# A minibinder for Buchnera protein bbp_234

The starting design is a helical, 90-residue minibinder that lays its first helix across the strands and loops of UPF0125 protein bbp_234, from Buchnera aphidicola subsp. Baizongia pistaciae. All structures and binding effects here come from calculation, not experiment.

Target sequence: MITITIVYFTNKIQHVKKIKLNIGTPVHEALKILQINIKKNNKIGIYGELVSLNHILNNKDRLEIYRPLKINPRELRKQKINRKLK

Starting design: MSDNFKEYAEGMVYALYQLFDAGLGEEAIKEKVEILRKVIKRKSLELLKKMLEYNEDLFEDVDEEKYKEVYEAFKTSINLLQEVIKEKEQ

Predicted structure:
Amino acid sequence: MITITIVYFTNKIQHVKKIKLNIGTPVHEALKILQINIKKNNKIGIYGELVSLNHILNNKDRLEIYRPLKINPRELRKQKINRKLK
Amino acid sequence: MSDNFKEYAEGMVYALYQLFDAGLGEEAIKEKVEILRKVIKRKSLELLKKMLEYNEDLFEDVDEEKYKEVYEAFKTSINLLQEVIKEKEQ
Repeated sequence: MITITIVYFTNKIQHVKKIKLNIGTPVHEALKILQINIKKNNKIGIYGELVSLNHILNNKDRLEIYRPLKINPRELRKQKINRKLK
Repeated sequence: MSDNFKEYAEGMVYALYQLFDAGLGEEAIKEKVEILRKVIKRKSLELLKKMLEYNEDLFEDVDEEKYKEVYEAFKTSINLLQEVIKEKEQ
């Protein structure tokens, strides 16, 4: 068994929960157990490092569900590059 | 070398943005900064410099007045990266 902390926001209020999981549990399984639905534009991080839904959780991980940025500079960068090539 | 530096650099911004967007105060921001500091101190100097360059480049496109919370998240991540890089170069 491993224990992780899960952090998420609803209506700009922070929620922090601890959950016990089997060793080898990926992120998407943990979210399913907690009945947390994430949208396509959400990001998932562990201690501020983005991870995939397939990432295998480790004991004492702090899993954070990130709301999208109001503006995504990575998307702006792609648009800027494409405009230059024209 | 892989694209890990991009995910690491963006992850710092996403993590900080949650707090700025929620209107949390300076104490919550400082606490998150210290958590991030402990994580990034373990990374190599080469990796940290790539992370810094990536966030600085994207930061140029962020309008402070229009996107204040995104601006503050980037600025905070950049300042933290600069501090840790300076410490490692000594």

On binder helix 1, Y14 rests against target K43, Y66 and L69, while Q18 meets target F9, Y66 and R67. Helix 2 lies by target Y47, E49 and E64, helix 3 reaches the target helix at P73 and R77, and helix 4 touches target I71. Each mutant is built on and compared with the current lead, initially this design.

## Along binder helices 1, 3 and 4

What does D61→Y do on helix 3? Predicted binding is essentially unchanged. The aspartate only grazes target L76 and K80, whereas tyrosine lies against both and also against R83, to which it hydrogen-bonds. Binder V70 meanwhile loses touch with target I71, and the substitution is not kept.

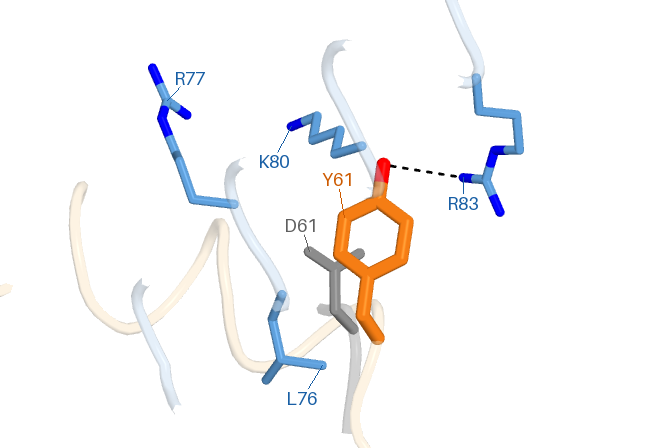
D61→Y, with the old side chain in gray, the new one in orange, and target L76, R77, K80 and R83 in blue. In every panel, a dashed line is a polar contact in that particular model; the discussion ignores those that don't recur across predictions.

How does Q18→D on helix 1 fare? It ranks worse and is dropped. Aspartate still touches target F9, Y66 and R67, but of glutamine's hydrogen bonds to R67, it retains only the link to the backbone. The shorter side chain probably cannot sustain that network, even though its charge complements arginine.

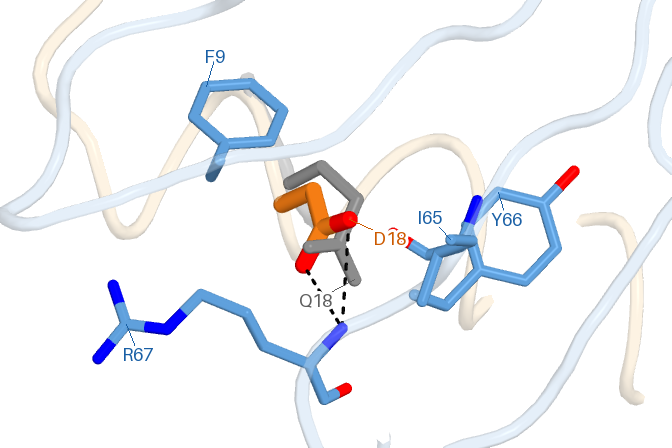
Q18→D beside target F9, I65, Y66 and R67.

What happens with E7→W, early in helix 1? The mutant ranks about level and is set aside. Glutamate just brushes target L50, and tryptophan settles against it. Elsewhere, binder L36 gains contact with target G48 while binder V70 leaves target I71, with no net benefit.

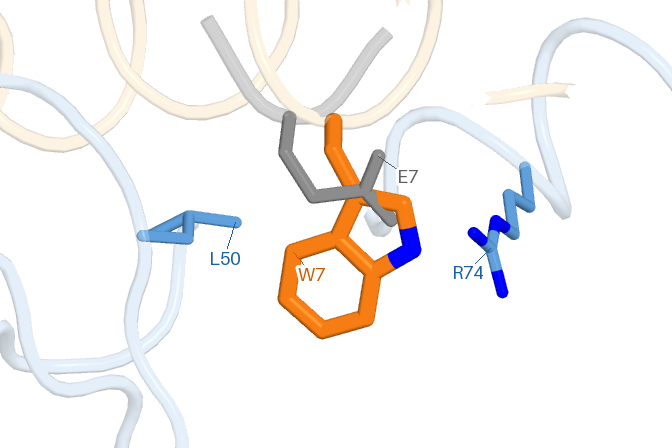
E7→W near target L50 and R74.

Does V70→Q on helix 4 make a difference? Predicted binding is improved, and this mutant becomes the current lead. Valine simply leans on target I71, while glutamine lies along L69 and hydrogen-bonds to the backbone of K70 and I71. An amide likely suits this loop because exposed backbone groups need polar partners. Binder V62 and F74 also come to rest on target L76.

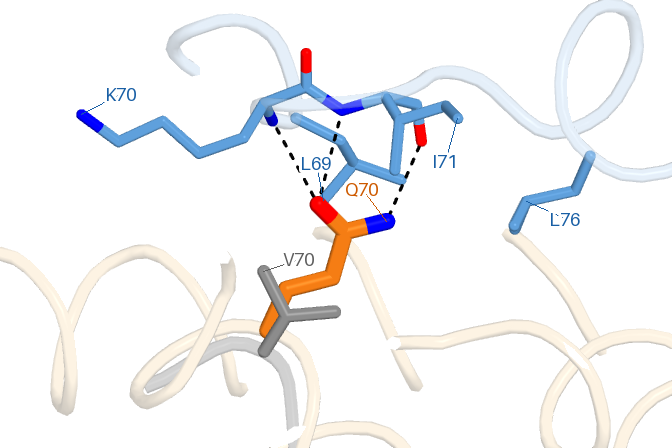
V70→Q with target L69, K70, I71 and L76.

Back on helix 1, what about E7→L? It ranks slightly better and joins Q70 in the current lead. Leucine turns glutamate's glancing contact with target L50 into hydrophobic packing. Tryptophan reaches L50 too, without benefit in the starting design, so the small gain may reflect leucine's more compact shape or the changed background.

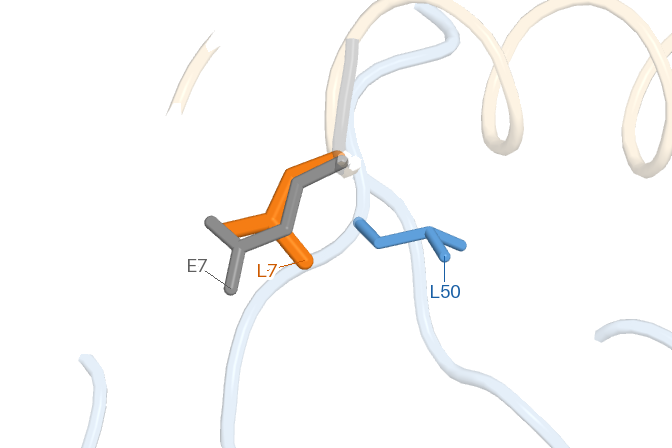
E7→L next to target L50.

## The binder's loops

What follows from K66→E, a charge reversal in the loop before helix 4? The ranking hardly moves, and lysine stays. Neither side chain holds a lasting contact with the target, which probably explains why the sign of the charge matters so little.

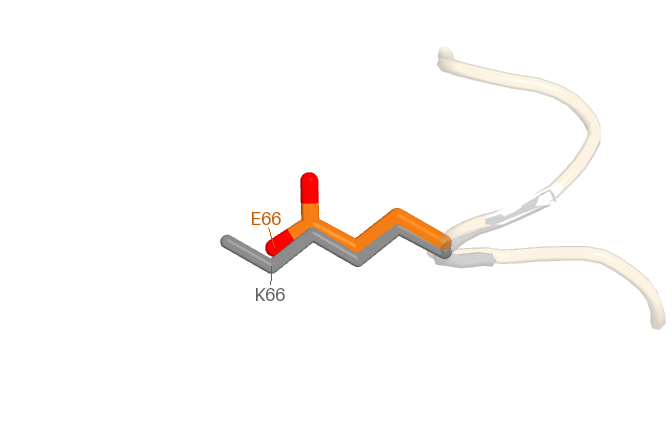
K66→E, with no target residue near enough to draw.

How does the calculation treat L24→Y, in the loop after helix 1? It favors the substitution, which enters the current lead. Leucine has no stable partner on the target, but tyrosine sits against target F9 and hydrogen-bonds to the backbone of Q14. Binder L19 now meets F9 as well, and binder L7 gains a backbone hydrogen bond with target L50. Covering the nonpolar F9 ring is a plausible source of the gain.

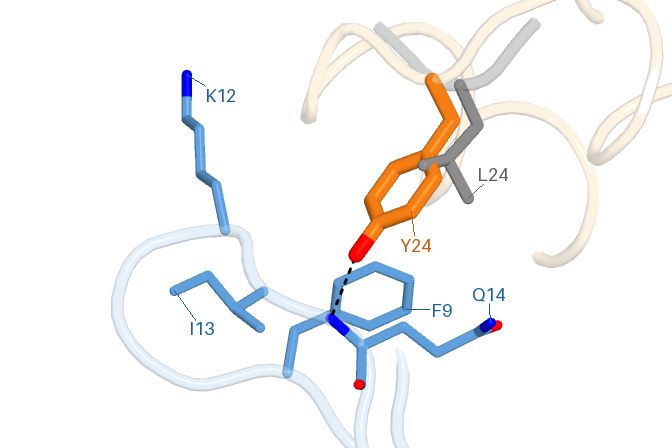
L24→Y alongside target F9, K12, I13 and Q14.

## The charged rim

What is the effect of D61→M on helix 3? Predicted binding stays much the same, so aspartate remains. In the current lead, D61 forms salt bridges with target K80 and R83. Methionine replaces them with packing against Q79, K80 and R83, suggesting that these long target side chains accept either a charged or a nonpolar neighbor.

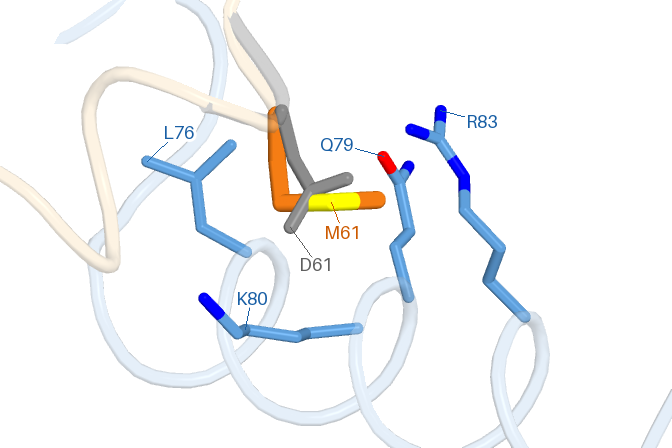
D61→M facing target L76, Q79, K80 and R83.

Where does E10→V on helix 1 rank? It comes out about even with the current lead and is not adopted. Valine preserves glutamate's contact with target P73 but cannot form its salt bridge to R77. That ion pair appears to add little, as is common where water competes for the charges.

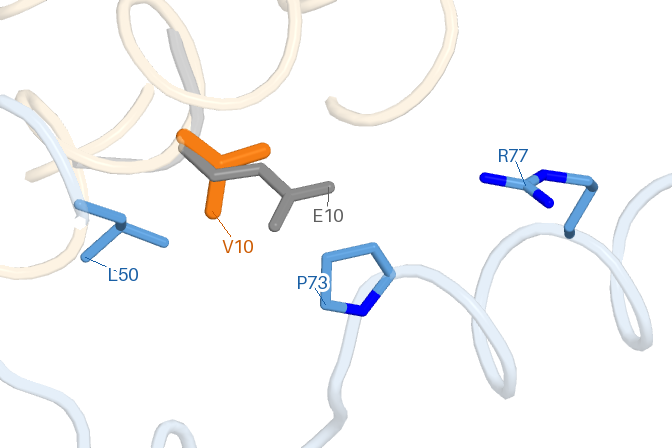
E10→V near target L50, P73 and R77.

And K43→N, in the binder loop after helix 2? Predicted binding is effectively unchanged, and lysine is retained. Its salt bridge to target E49 disappears, and the shorter asparagine finds no regular partner. Binder Y8 picks up a hydrogen bond to E49, which may compensate.

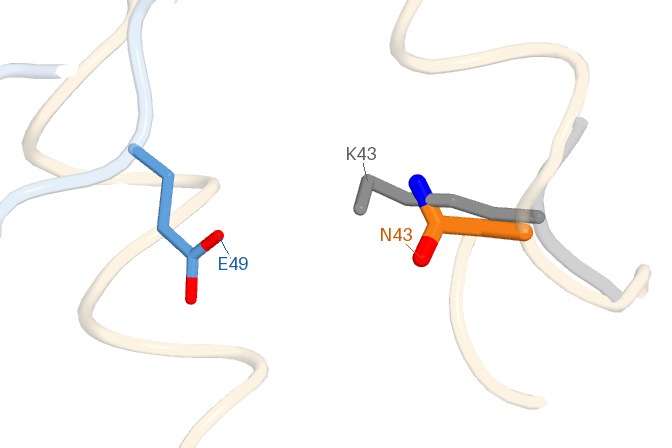
Binder K43→N beside target E49.

## From target F9 to the target's last helix

What does L19→T do on helix 1? Predicted binding is sharply reduced, and the mutant is discarded. Leucine lies against target F9, whereas the smaller, more polar threonine makes no persistent contact. Neighboring binder Q18 also loses part of its hydrogen bonding to target R67. Threonine branches close to the backbone and suits helices less well, so it may unsettle this whole stretch.

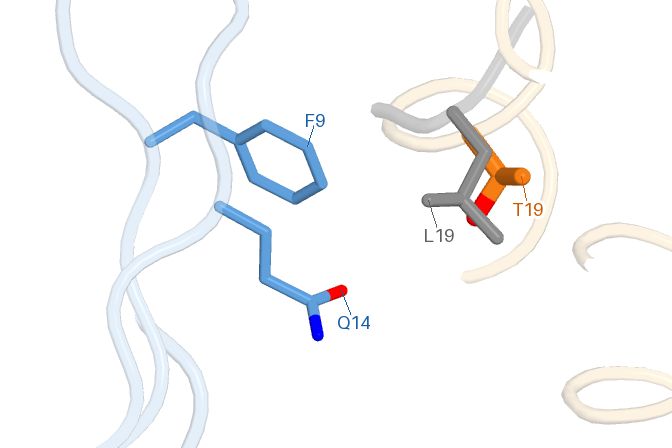
L19→T with target F9 and Q14.

How does Q70→F on helix 4 compare? It ranks far worse, so glutamine stays. Phenylalanine touches target L69, I71 and P73, but its ring cannot replace the hydrogen bonds to the backbone of K70 and I71. Binder V13 also parts from target L69. With both valine and phenylalanine ranking below glutamine, polar bonding seems to count for more here than nonpolar surface.

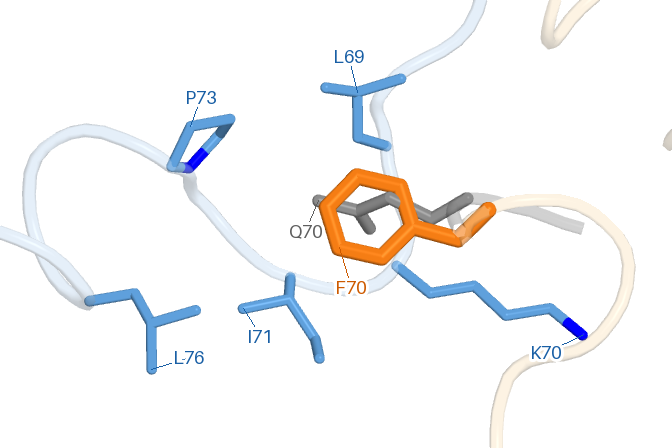
Q70→F among target L69, K70, I71, P73 and L76.

What does D61→Y do when made in the current lead? Again the ranking is about the same, and it is not carried forward. Tyrosine rests on target K80 and R83 in place of aspartate's salt bridges, while binder D57 gains a salt bridge to target R77. Aspartate, methionine and tyrosine all appear acceptable at this helix 3 site.

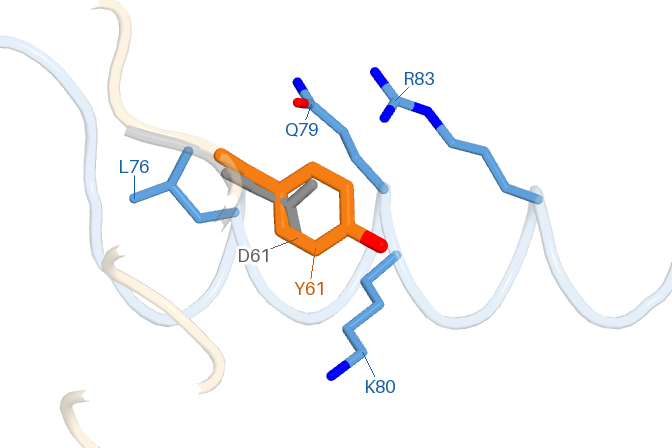
D61→Y by target L76, Q79, K80 and R83.

What comes of Y14→I in the middle of helix 1? The calculation strongly disfavors it, and tyrosine is kept. The ring spans target K43, L50, Y66, P68 and L69, while isoleucine falls short of L50 and P68. Backbone hydrogen bonds from binder L7 to target L50 and from binder M12 to target G48 vanish too. The broad ring probably helps seat the entire helix.

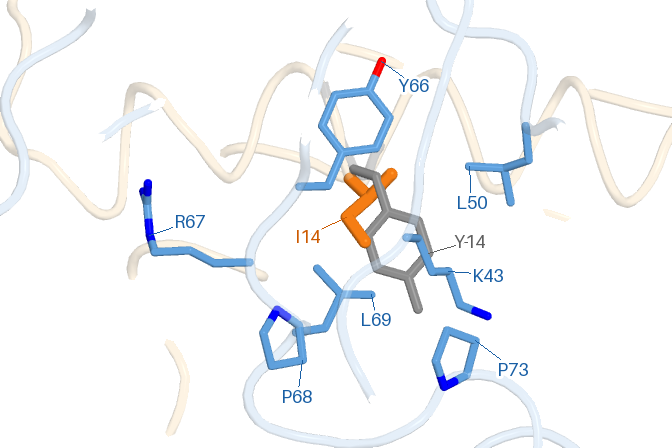
Y14→I amid target K43, L50, Y66, P68 and L69.

## The target's strands and the binder's middle helices

Does Y24→F, which removes the loop tyrosine's hydroxyl, alter the ranking? Not appreciably, and the current lead keeps Y24. Phenylalanine still covers target F9 but lacks the hydrogen bond to the Q14 backbone, pointing to the ring as the useful feature. Binder L19 also loses its F9 contact here, so that loss alone is unlikely to explain the L19→T result.

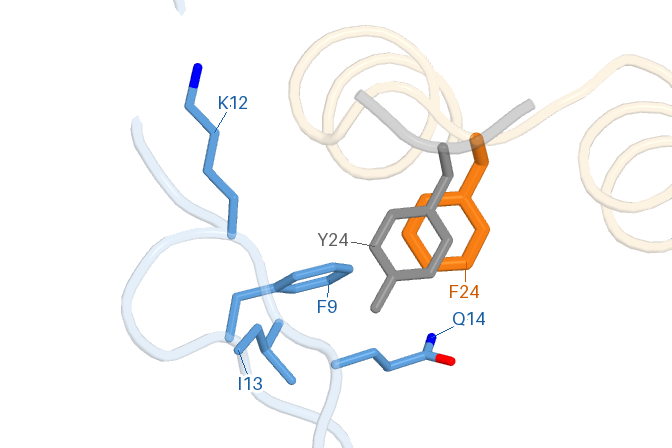
Y24→F with target F9, K12, I13 and Q14.

What about K32→N on helix 2? Predicted binding holds roughly steady, and the substitution is left out. Lysine pairs with target E64 but also sits near the positive R62, which asparagine merely skims. Removing an attraction and a repulsion together may leave the balance intact.

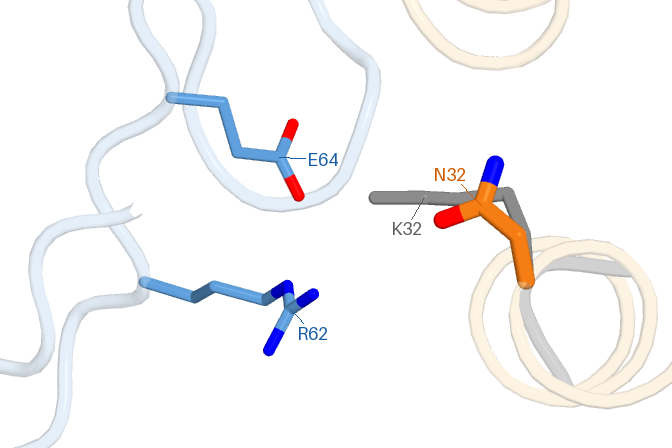
K32→N opposite target R62 and E64.

How does N55→L on helix 3 turn out? It ranks alongside the current lead and does not replace it. Neither residue engages the target consistently. Binder L7 loses its backbone bond to target L50 and binder L19 leaves target F9, apparently at little cost.

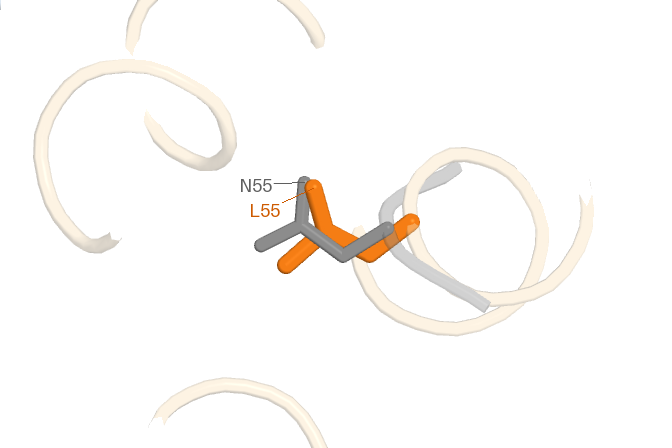
N55→L, with no target residue within drawing range.

## The whole interface

The best design overall carries E7→L + L24→Y + V70→Q. It ranks far better than the start, and its interface is predicted with confidence.

Final sequence: MSDNFKLYAEGMVYALYQLFDAGYGEEAIKEKVEILRKVIKRKSLELLKKMLEYNEDLFEDVDEEKYKEQYEAFKTSINLLQEVIKEKEQ

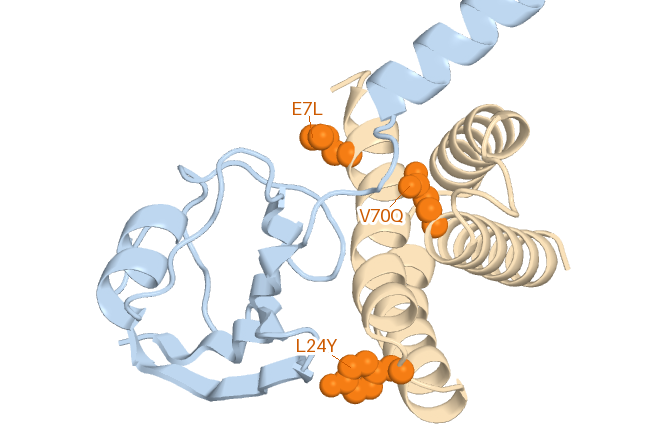
The final complex, with the target in pale blue, the binder in pale orange and the side chains that differ from the start as orange spheres.

The predictions favor a binder anchored by helix 1, with a broad aromatic side chain at position 14 against target Y66, P68 and L69, glutamine at 18 to hydrogen-bond with target R67, and leucine at 19. They also favor an aromatic ring at binder position 24 over target F9, and an amide at 70 for the backbone of target K70 and I71. Leucine at binder position 7 adds a slight predicted benefit beside target L50.

Binder positions 10, 32, 43, 55, 61 and 66 tolerate the substitutions tried, and the salt bridges among these sites' contacts appear individually dispensable. The changes to avoid, according to the calculation, are smaller side chains like those tried at 14, 18 and 19, and a nonpolar residue in place of the hydrogen-bonding glutamine at 70.